# A minibinder against a Bordetella GAF domain-containing protein

A loop phenylalanine is the landmark of this site on a GAF domain-containing protein from Bordetella. Just beyond it, a helix presents a glutamate, a leucine and a serine. The binder is a 68-residue minibinder that faces the site with a four-stranded sheet.

Target sequence: MESRTLQLLHQACGAVAARGGREALYRALDHALGELVGHRLFTILYTSPDAQQVIRLYSNQPGAYPVSGAKKMGPTPWGDLVIRRGQPYIGNTADDIRWAFFDHELIASLGCDSVLNIPVVVEGKTLGTLNLLHQAGWYEERHVALATPFAYLLAPVFEAVRHEAGPA

Starting binder: EKKVIKKVNPNSGLSFTEEELDEIMDVAEKEAKRRGKDGEMEITYRGQELHVMFVKTEKLRYLAVDAV

A model of the two together, with the target as the first chain:
């Protein structure tokens, strides 16, 4: 076990335990995965279990991708793969980003041509994603394994958001 | 503004002319200035509620339109 990875995971777990809310956890994940994996754009999305709603809970680039309220999520092949099937995705070229995301021009404007999406699946339902984007060719399969334990620290947050997004 | 992107989500069922998209972009930009930030917003255009993403950087003026 690489001691730095364990140190950062332990620090992120401390953010889960601490009073101070979800923001401390989001920042800990941003920092940890920035060091261990790397990213130019880092976001955390809640997704409803029926795959109909999405909320951006965190963004390190709020000028382009601010924290949001609930937004309708339309069907896409990316959504079928990552959200409905709960599978991680790596896209490593601008063409992969165009396949994955309707807003690919905005992504490219931030210097991003690759993506790593890690879904957090709880009891068979995807409740959110942790998303890292960088220059072309940045992500590889080992990054999935590395990021996944950090992403799953969000499961309690996603469950809390799910309860908050109940009947208005 | 070096590059201007205006697009309508094909899943929305909406269609707008280029001129209508220019008008929608102006409404979105005005709202972004009023609230002090770019990004996702809901606006009203000619009595129709729209969900839009508006972002303006040094290199890009970007509008994406969707149904509420």
């Amino acid at each position: 076990m690489e001691s730095r990875t364990l140190q950062l995971l332990h620090q992120a777990c401390g953010a889960v335990a601490a009073r101070g809310g979800r923001e401390a956890l989001y920042r800990a994940l941003d920092h940890a995965l920035g060091e261990l994996v790397g990213h130019r754009l880092f976001t955390i999305l809640y997704t409803s279990p029926d795959a109909q709603q999405v909320i951006r809970l965190y963004s390190n680039q709020p000028g382009a991708y601010p924290v949001s309220g609930a937004k309708k999520m339309g069907p896409t092949p990316w959504g079928d793969l990552v959200i409905r099937r709960g599978q991680p995705y790596i896209g490593n070229t601008a063409d992969d980003i165009r396949w994955a995301f309707f807003d690919h021009e905005l992504i490219a404007s931030l210097g991003c041509d690759s993506v790593l999406n890690i879904p957090v699946v709880v009891e068979g339902k995807t409740l959110g994603t942790l998303n890292l984007l960088h220059q072309a060719g940045w992500y590889e399969e080992r990054h999935v394994a590395l990021a996944t334990p950090f992403a799953y620290l969000l499961a309690p947050v996603f469950e809390a958001v799910r309860h908050e997004a109940g009947p208005a | 503004e070096k590059k201007v992107i205006k697009k309508v989500n094909p899943n929305s069922g909406l269609s707008f002319t280029e001129e209508e998209l220019d008008e929608i972009m102006d409404v979105a930009e005005k709202e972004a200035k009023r609230r002090g930030k770019d990004g996702e917003m809901e606006i009203t255009y000619r009595g129709q509620e729209l969900h839009v993403m508006f972002v303006k950087t040094e290199k890009l003026r970007y509008l994406a339109v969707d149904a509420v």

Every structure and binding outcome here comes from computation, not experiment. Each mutant is made from, and compared with, the best design so far, called the template.

Mutant 1. The short version for I5V: better predicted binding. On the binder's first strand, isoleucine and valine both rest against target E105. The contacts do not explain the gain, though valine keeps the branched shape that suits a strand. I5V enters the template.

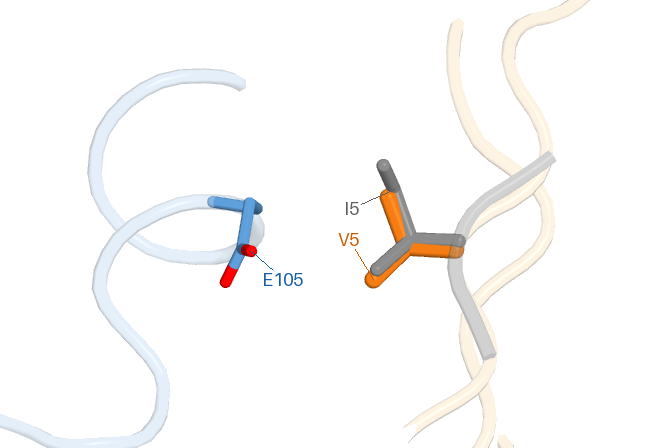
I5V beside target E105, with the old side chain gray, the new one orange and target residues blue. Only one of the repeated predictions is pictured each time, with dashes for its possible hydrogen bonds; some don't hold up in repeat predictions, and the text doesn't count them.

Mutant 2. K7E is predicted to destabilize the complex greatly. The strand 1 lysine lies against target F102 and E105, hydrogen-bonds to the F102 backbone and forms a salt bridge with E105. Glutamate keeps the packing but loses both polar links, and probably repels E105. A new hydrogen bond to target H104 does not compensate, nor do new contacts from binder K3 and A64.

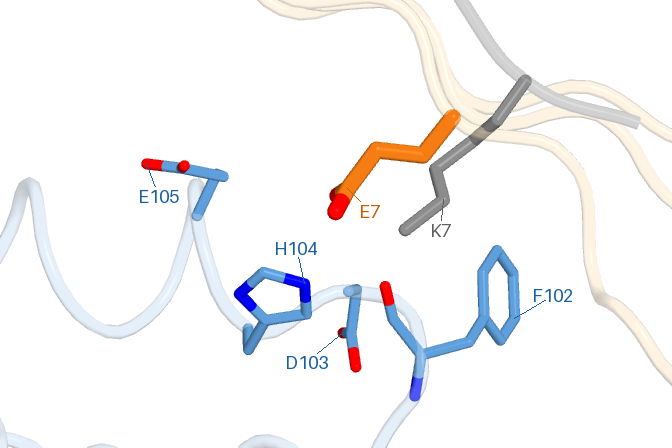
K7E with target F102, D103, H104 and E105.

Mutant 3. The verdict on V55A is reduced binding, as modelled. Valine on strand 3 touches target A64 and L106, whereas alanine reaches only L106. The lost nonpolar cover seems to outweigh gains elsewhere, including a hydrogen bond from binder T57 to target S109.

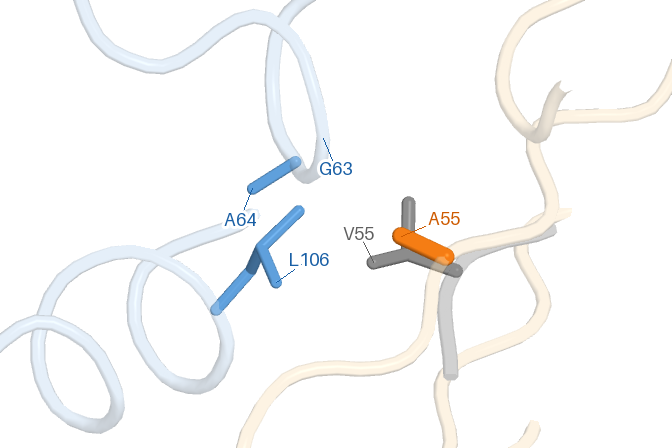
V55A with target G63, A64 and L106.

Mutant 4. The short version for L60V: binding is expected to improve. Leucine on strand 4 meets target L106 and S109, and valine keeps only S109. Meanwhile binder K37 gains contact with target P66 and a hydrogen bond to the backbone of target V67, so the shorter side chain may let the binder settle differently. L60V joins the template.

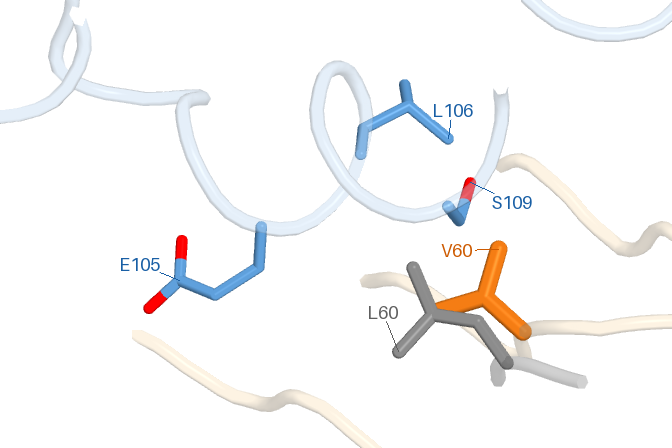
L60V with target E105, L106 and S109.

Mutant 5. Together, H51E and Y62A are predicted to destabilize the complex severely. In the template, H51 on strand 3 lies against target K71, and Y62 on strand 4 covers target D103 and L106. The mutant has no reliable docked position. Losing the aromatic ring is a plausible cause, but the two substitutions cannot be separated.

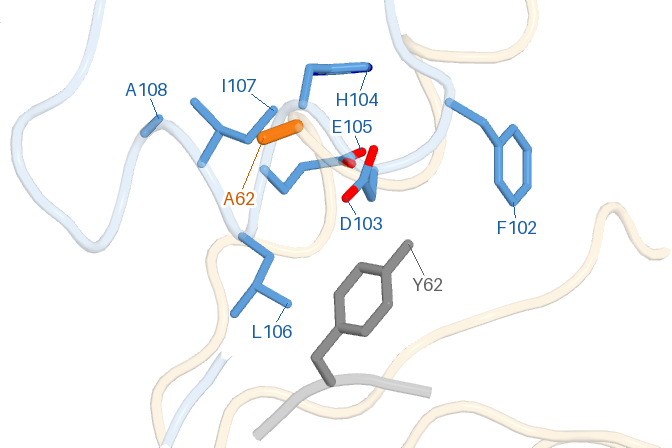
Y62A, laid onto the template's pose, with target residues F102 through A108.

Mutant 6. The computed verdict on Y62I is much reduced binding. With the tyrosine alone replaced, its contacts with target D103 and L106 give way to an uncertain placement of the whole binder. Hydrophobicity is apparently not enough, as isoleucine lacks the ring's reach and flat face.

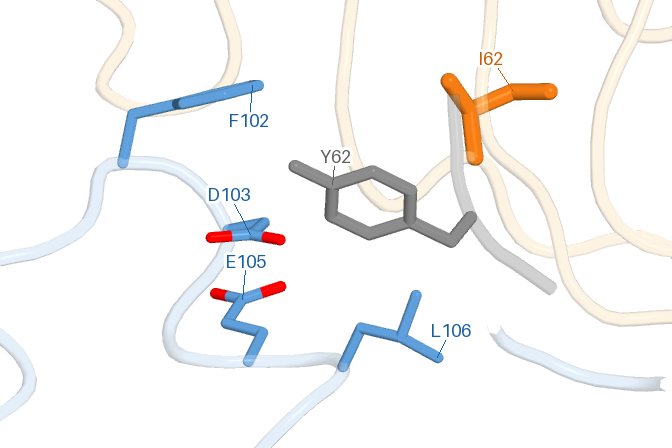
Y62I with target F102, D103, E105 and L106.

Mutant 7. The short version for K7S with V60L: far worse predicted binding. No dependable complex emerges. Leucine at binder position 60 has already been compatible with docking, so suspicion falls on serine, which is too short and uncharged to reproduce the lysine's hold on target F102 and E105.

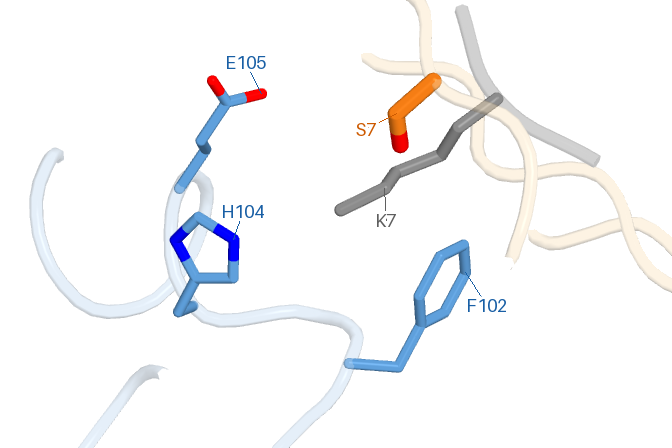
K7S with target F102, H104 and E105.

Mutant 8. V60K greatly destabilizes the modelled complex. Valine sits against target S109, while the lysine mutant finds no settled orientation. A long, charged side chain may be hard to accommodate so near the nonpolar target L106.

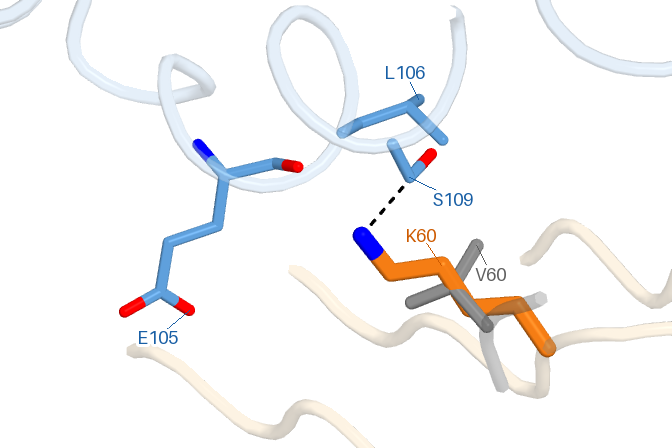
V60K with target E105, L106 and S109.

Mutant 9. The verdict on K59E is a steep fall in predicted binding. This loop lysine leans on target S109, which glutamate only grazes, and binder K37 loses its contacts with target P66 and V67. Added negative charge may be unwelcome near a target helix that already carries E105.

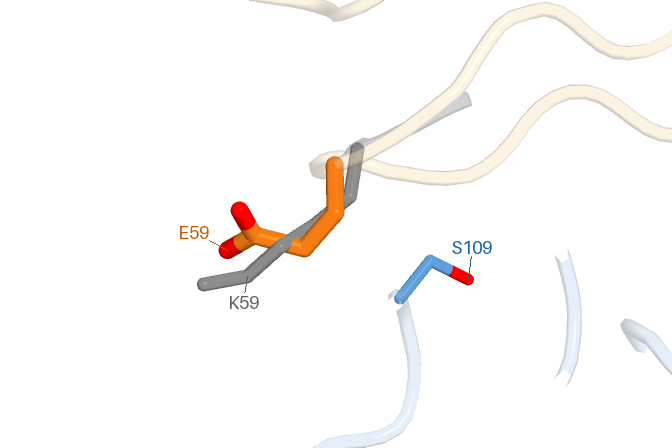
K59E beside target S109.

Mutant 10. The short version for V5R: binding is predicted to be much weaker. Arginine could in principle pair with target E105, which the valine touches, yet the binder no longer docks convincingly. An opposite charge nearby is apparently no substitute for a compact fit.

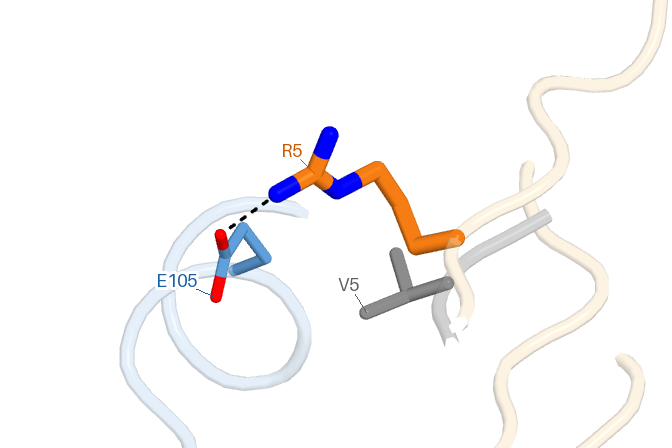
V5R beside target E105.

Mutant 11. Combined, M53G and K59R are expected to destabilize the complex strongly. Methionine on strand 3 lies against target Y65, whereas glycine makes no lasting contact, and the arginine only brushes target S109. Binder E40 loses its salt bridge to target R56, and binder K37 loses its contacts too. Glycine removes a nonpolar surface and may loosen the strand, but this pair alone cannot assign the blame.

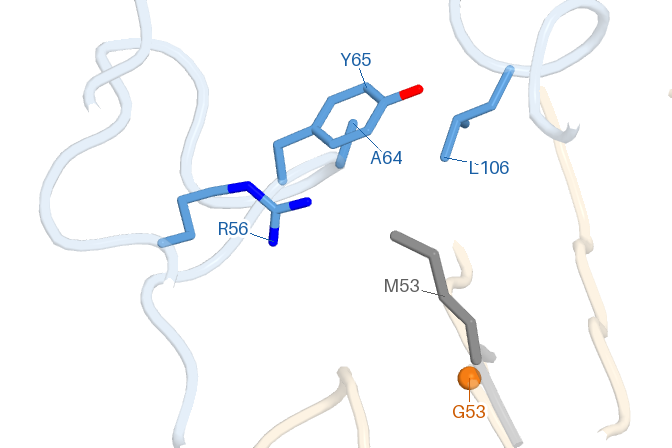
M53G with target R56, A64, Y65 and L106.

Mutant 12. The verdict on K59R alone is essentially unchanged predicted binding. Arginine keeps the lysine's charge and its contact with target S109, and adds a hydrogen bond to that residue's backbone, while binder K37 slips off target P66. This points to M53G as the main liability in the previous mutant. The template retains K59.

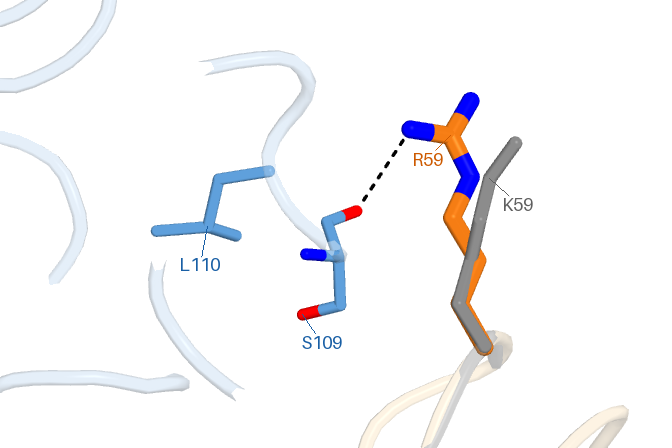
K59R with target S109 and L110.

Mutant 13. The short version for K7N with N9W: far poorer computed binding. In the template, K7 and the loop residue N9 both touch target F102, but the mutant cannot be placed with any certainty. Asparagine gives up the salt bridge to target E105, and tryptophan may crowd F102. Either could be responsible.

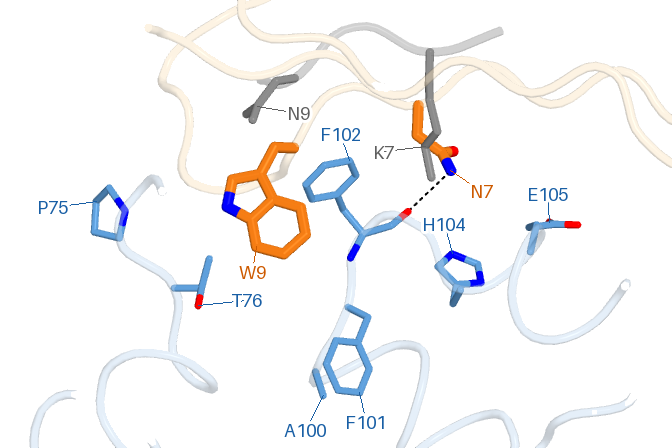
N9W and K7N with target P75, T76, A100, F101, F102, H104 and E105.

Mutant 14. Together, D26E and D38N are predicted to stabilize the complex. Binder position 26, in the helix, has no persistent target contact with either side chain. The loop residue D38 only skims target G63 and P66, whereas asparagine, whose amide can donate a hydrogen bond, forms one to the G63 backbone. That may explain the gain, which comes despite binder K37 losing its contacts, although neither substitution is tested alone. Both enter the template.

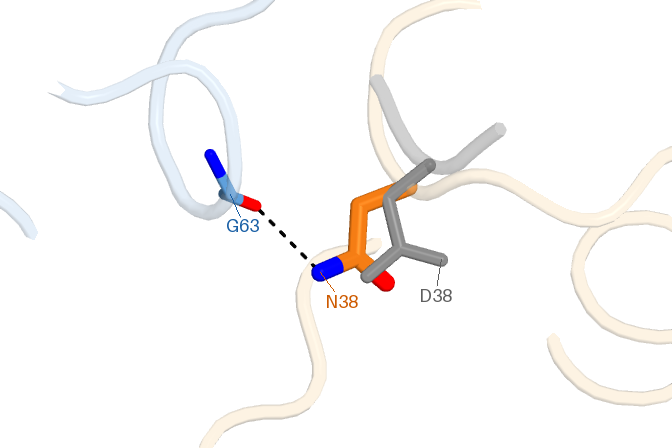
D38N beside target G63.

Mutant 15. The computed verdict on V55W is sharply reduced binding. Tryptophan keeps the valine's contacts with target A64 and L106 and also reaches target G63. However, binder N38 loses its hydrogen bond to G63, binder E40 its salt bridge to target R56, and binder M53 its contact with target Y65. The large ring seems to prop the surfaces apart.

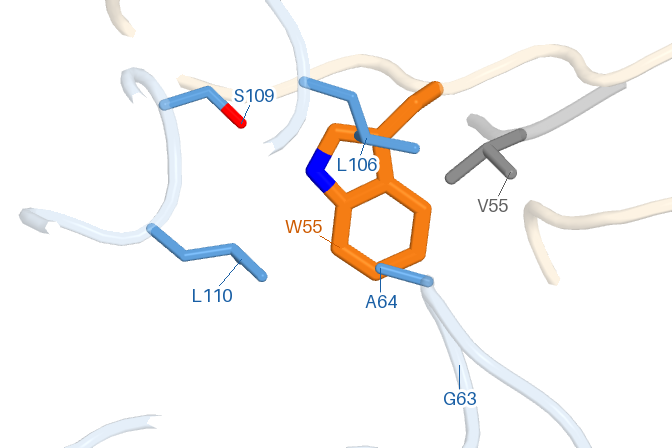
V55W with target G63, A64, L106, S109 and L110.

Mutant 16. The short version for Y62I, now on the updated template: binding is expected to be much worse. Again no credible docked arrangement forms without the tyrosine over target D103 and L106. The new substitutions evidently do not relieve the need for it.

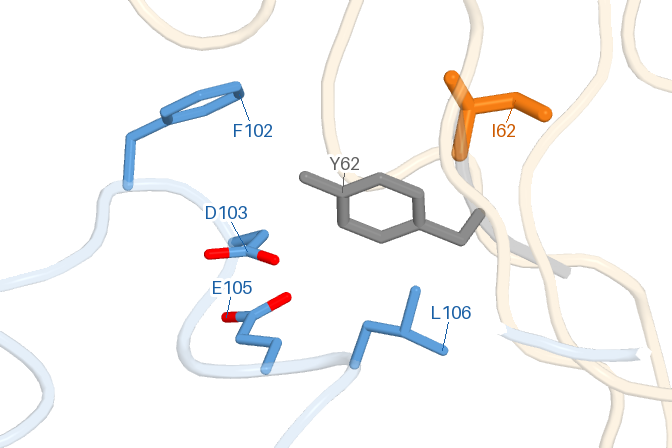
Y62I with target F102, D103, E105 and L106.

Mutant 17. V5N is predicted to destabilize the complex heavily. Asparagine touches target E105 just as valine does, so the contacts offer no explanation. Its polarity and lower preference for strands may be the cause.

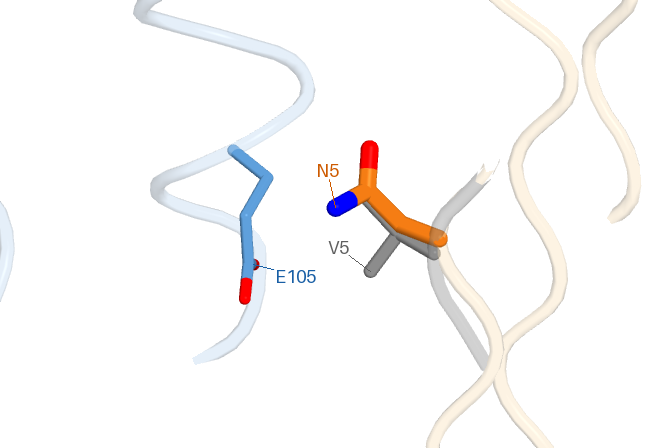
V5N beside target E105.

Mutant 18. The verdict on V5H with V55K is greatly reduced binding in the prediction. The two valines normally meet target E105, A64 and L106, and without them the binder has no well-defined position. Both replacements are larger and more polar, and their effects cannot be told apart.

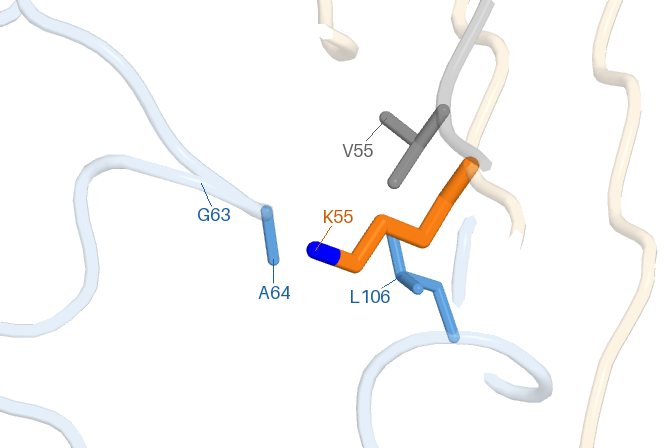
V55K with target G63, A64 and L106.

The best design is mutant 14, which carries I5V, D26E, D38N and L60V. Its predicted binding is far better than that of the starting binder, and its modelled interface is well defined.

Final binder: EKKVVKKVNPNSGLSFTEEELDEIMEVAEKEAKRRGKNGEMEITYRGQELHVMFVKTEKVRYLAVDAV

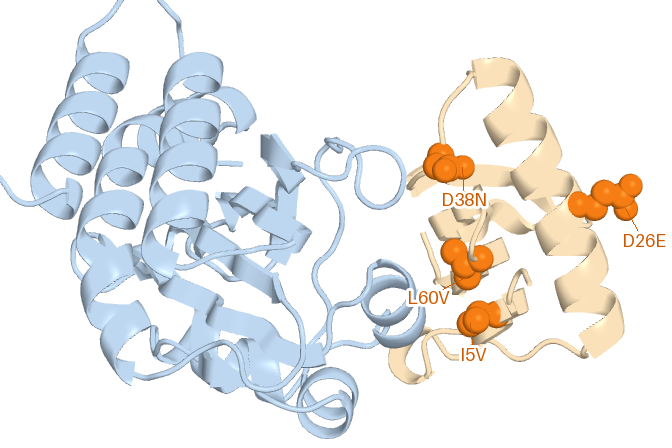
The final complex, with the target pale blue, the binder pale orange and side chains that differ from the start as orange spheres.

The predictions favor a binder that holds target F102 and E105 with a lysine at position 7 and covers target D103 and L106 with a tyrosine at 62. Around these, they favor compact valines: at 5 against target E105, at 55 against target A64 and L106, and at 60 against target S109. Methionine at 53 supplies nonpolar contact with target Y65 and L106, and position 59 does well with lysine or arginine.

Polar links complete the modelled interface. Binder E40 pairs with target R56 and K71, while binder N11 and N38 hydrogen-bond to the backbones of target P75 and G63, though none of these links is tested in isolation.

The changes to avoid, by these predictions, are acidic residues at binder positions 7 and 59, loss of the ring at 62, glycine at 53, and polar or long charged side chains in place of the valines. Position 55 appears to need a close match in size, since alanine covers too little and tryptophan disrupts neighboring contacts.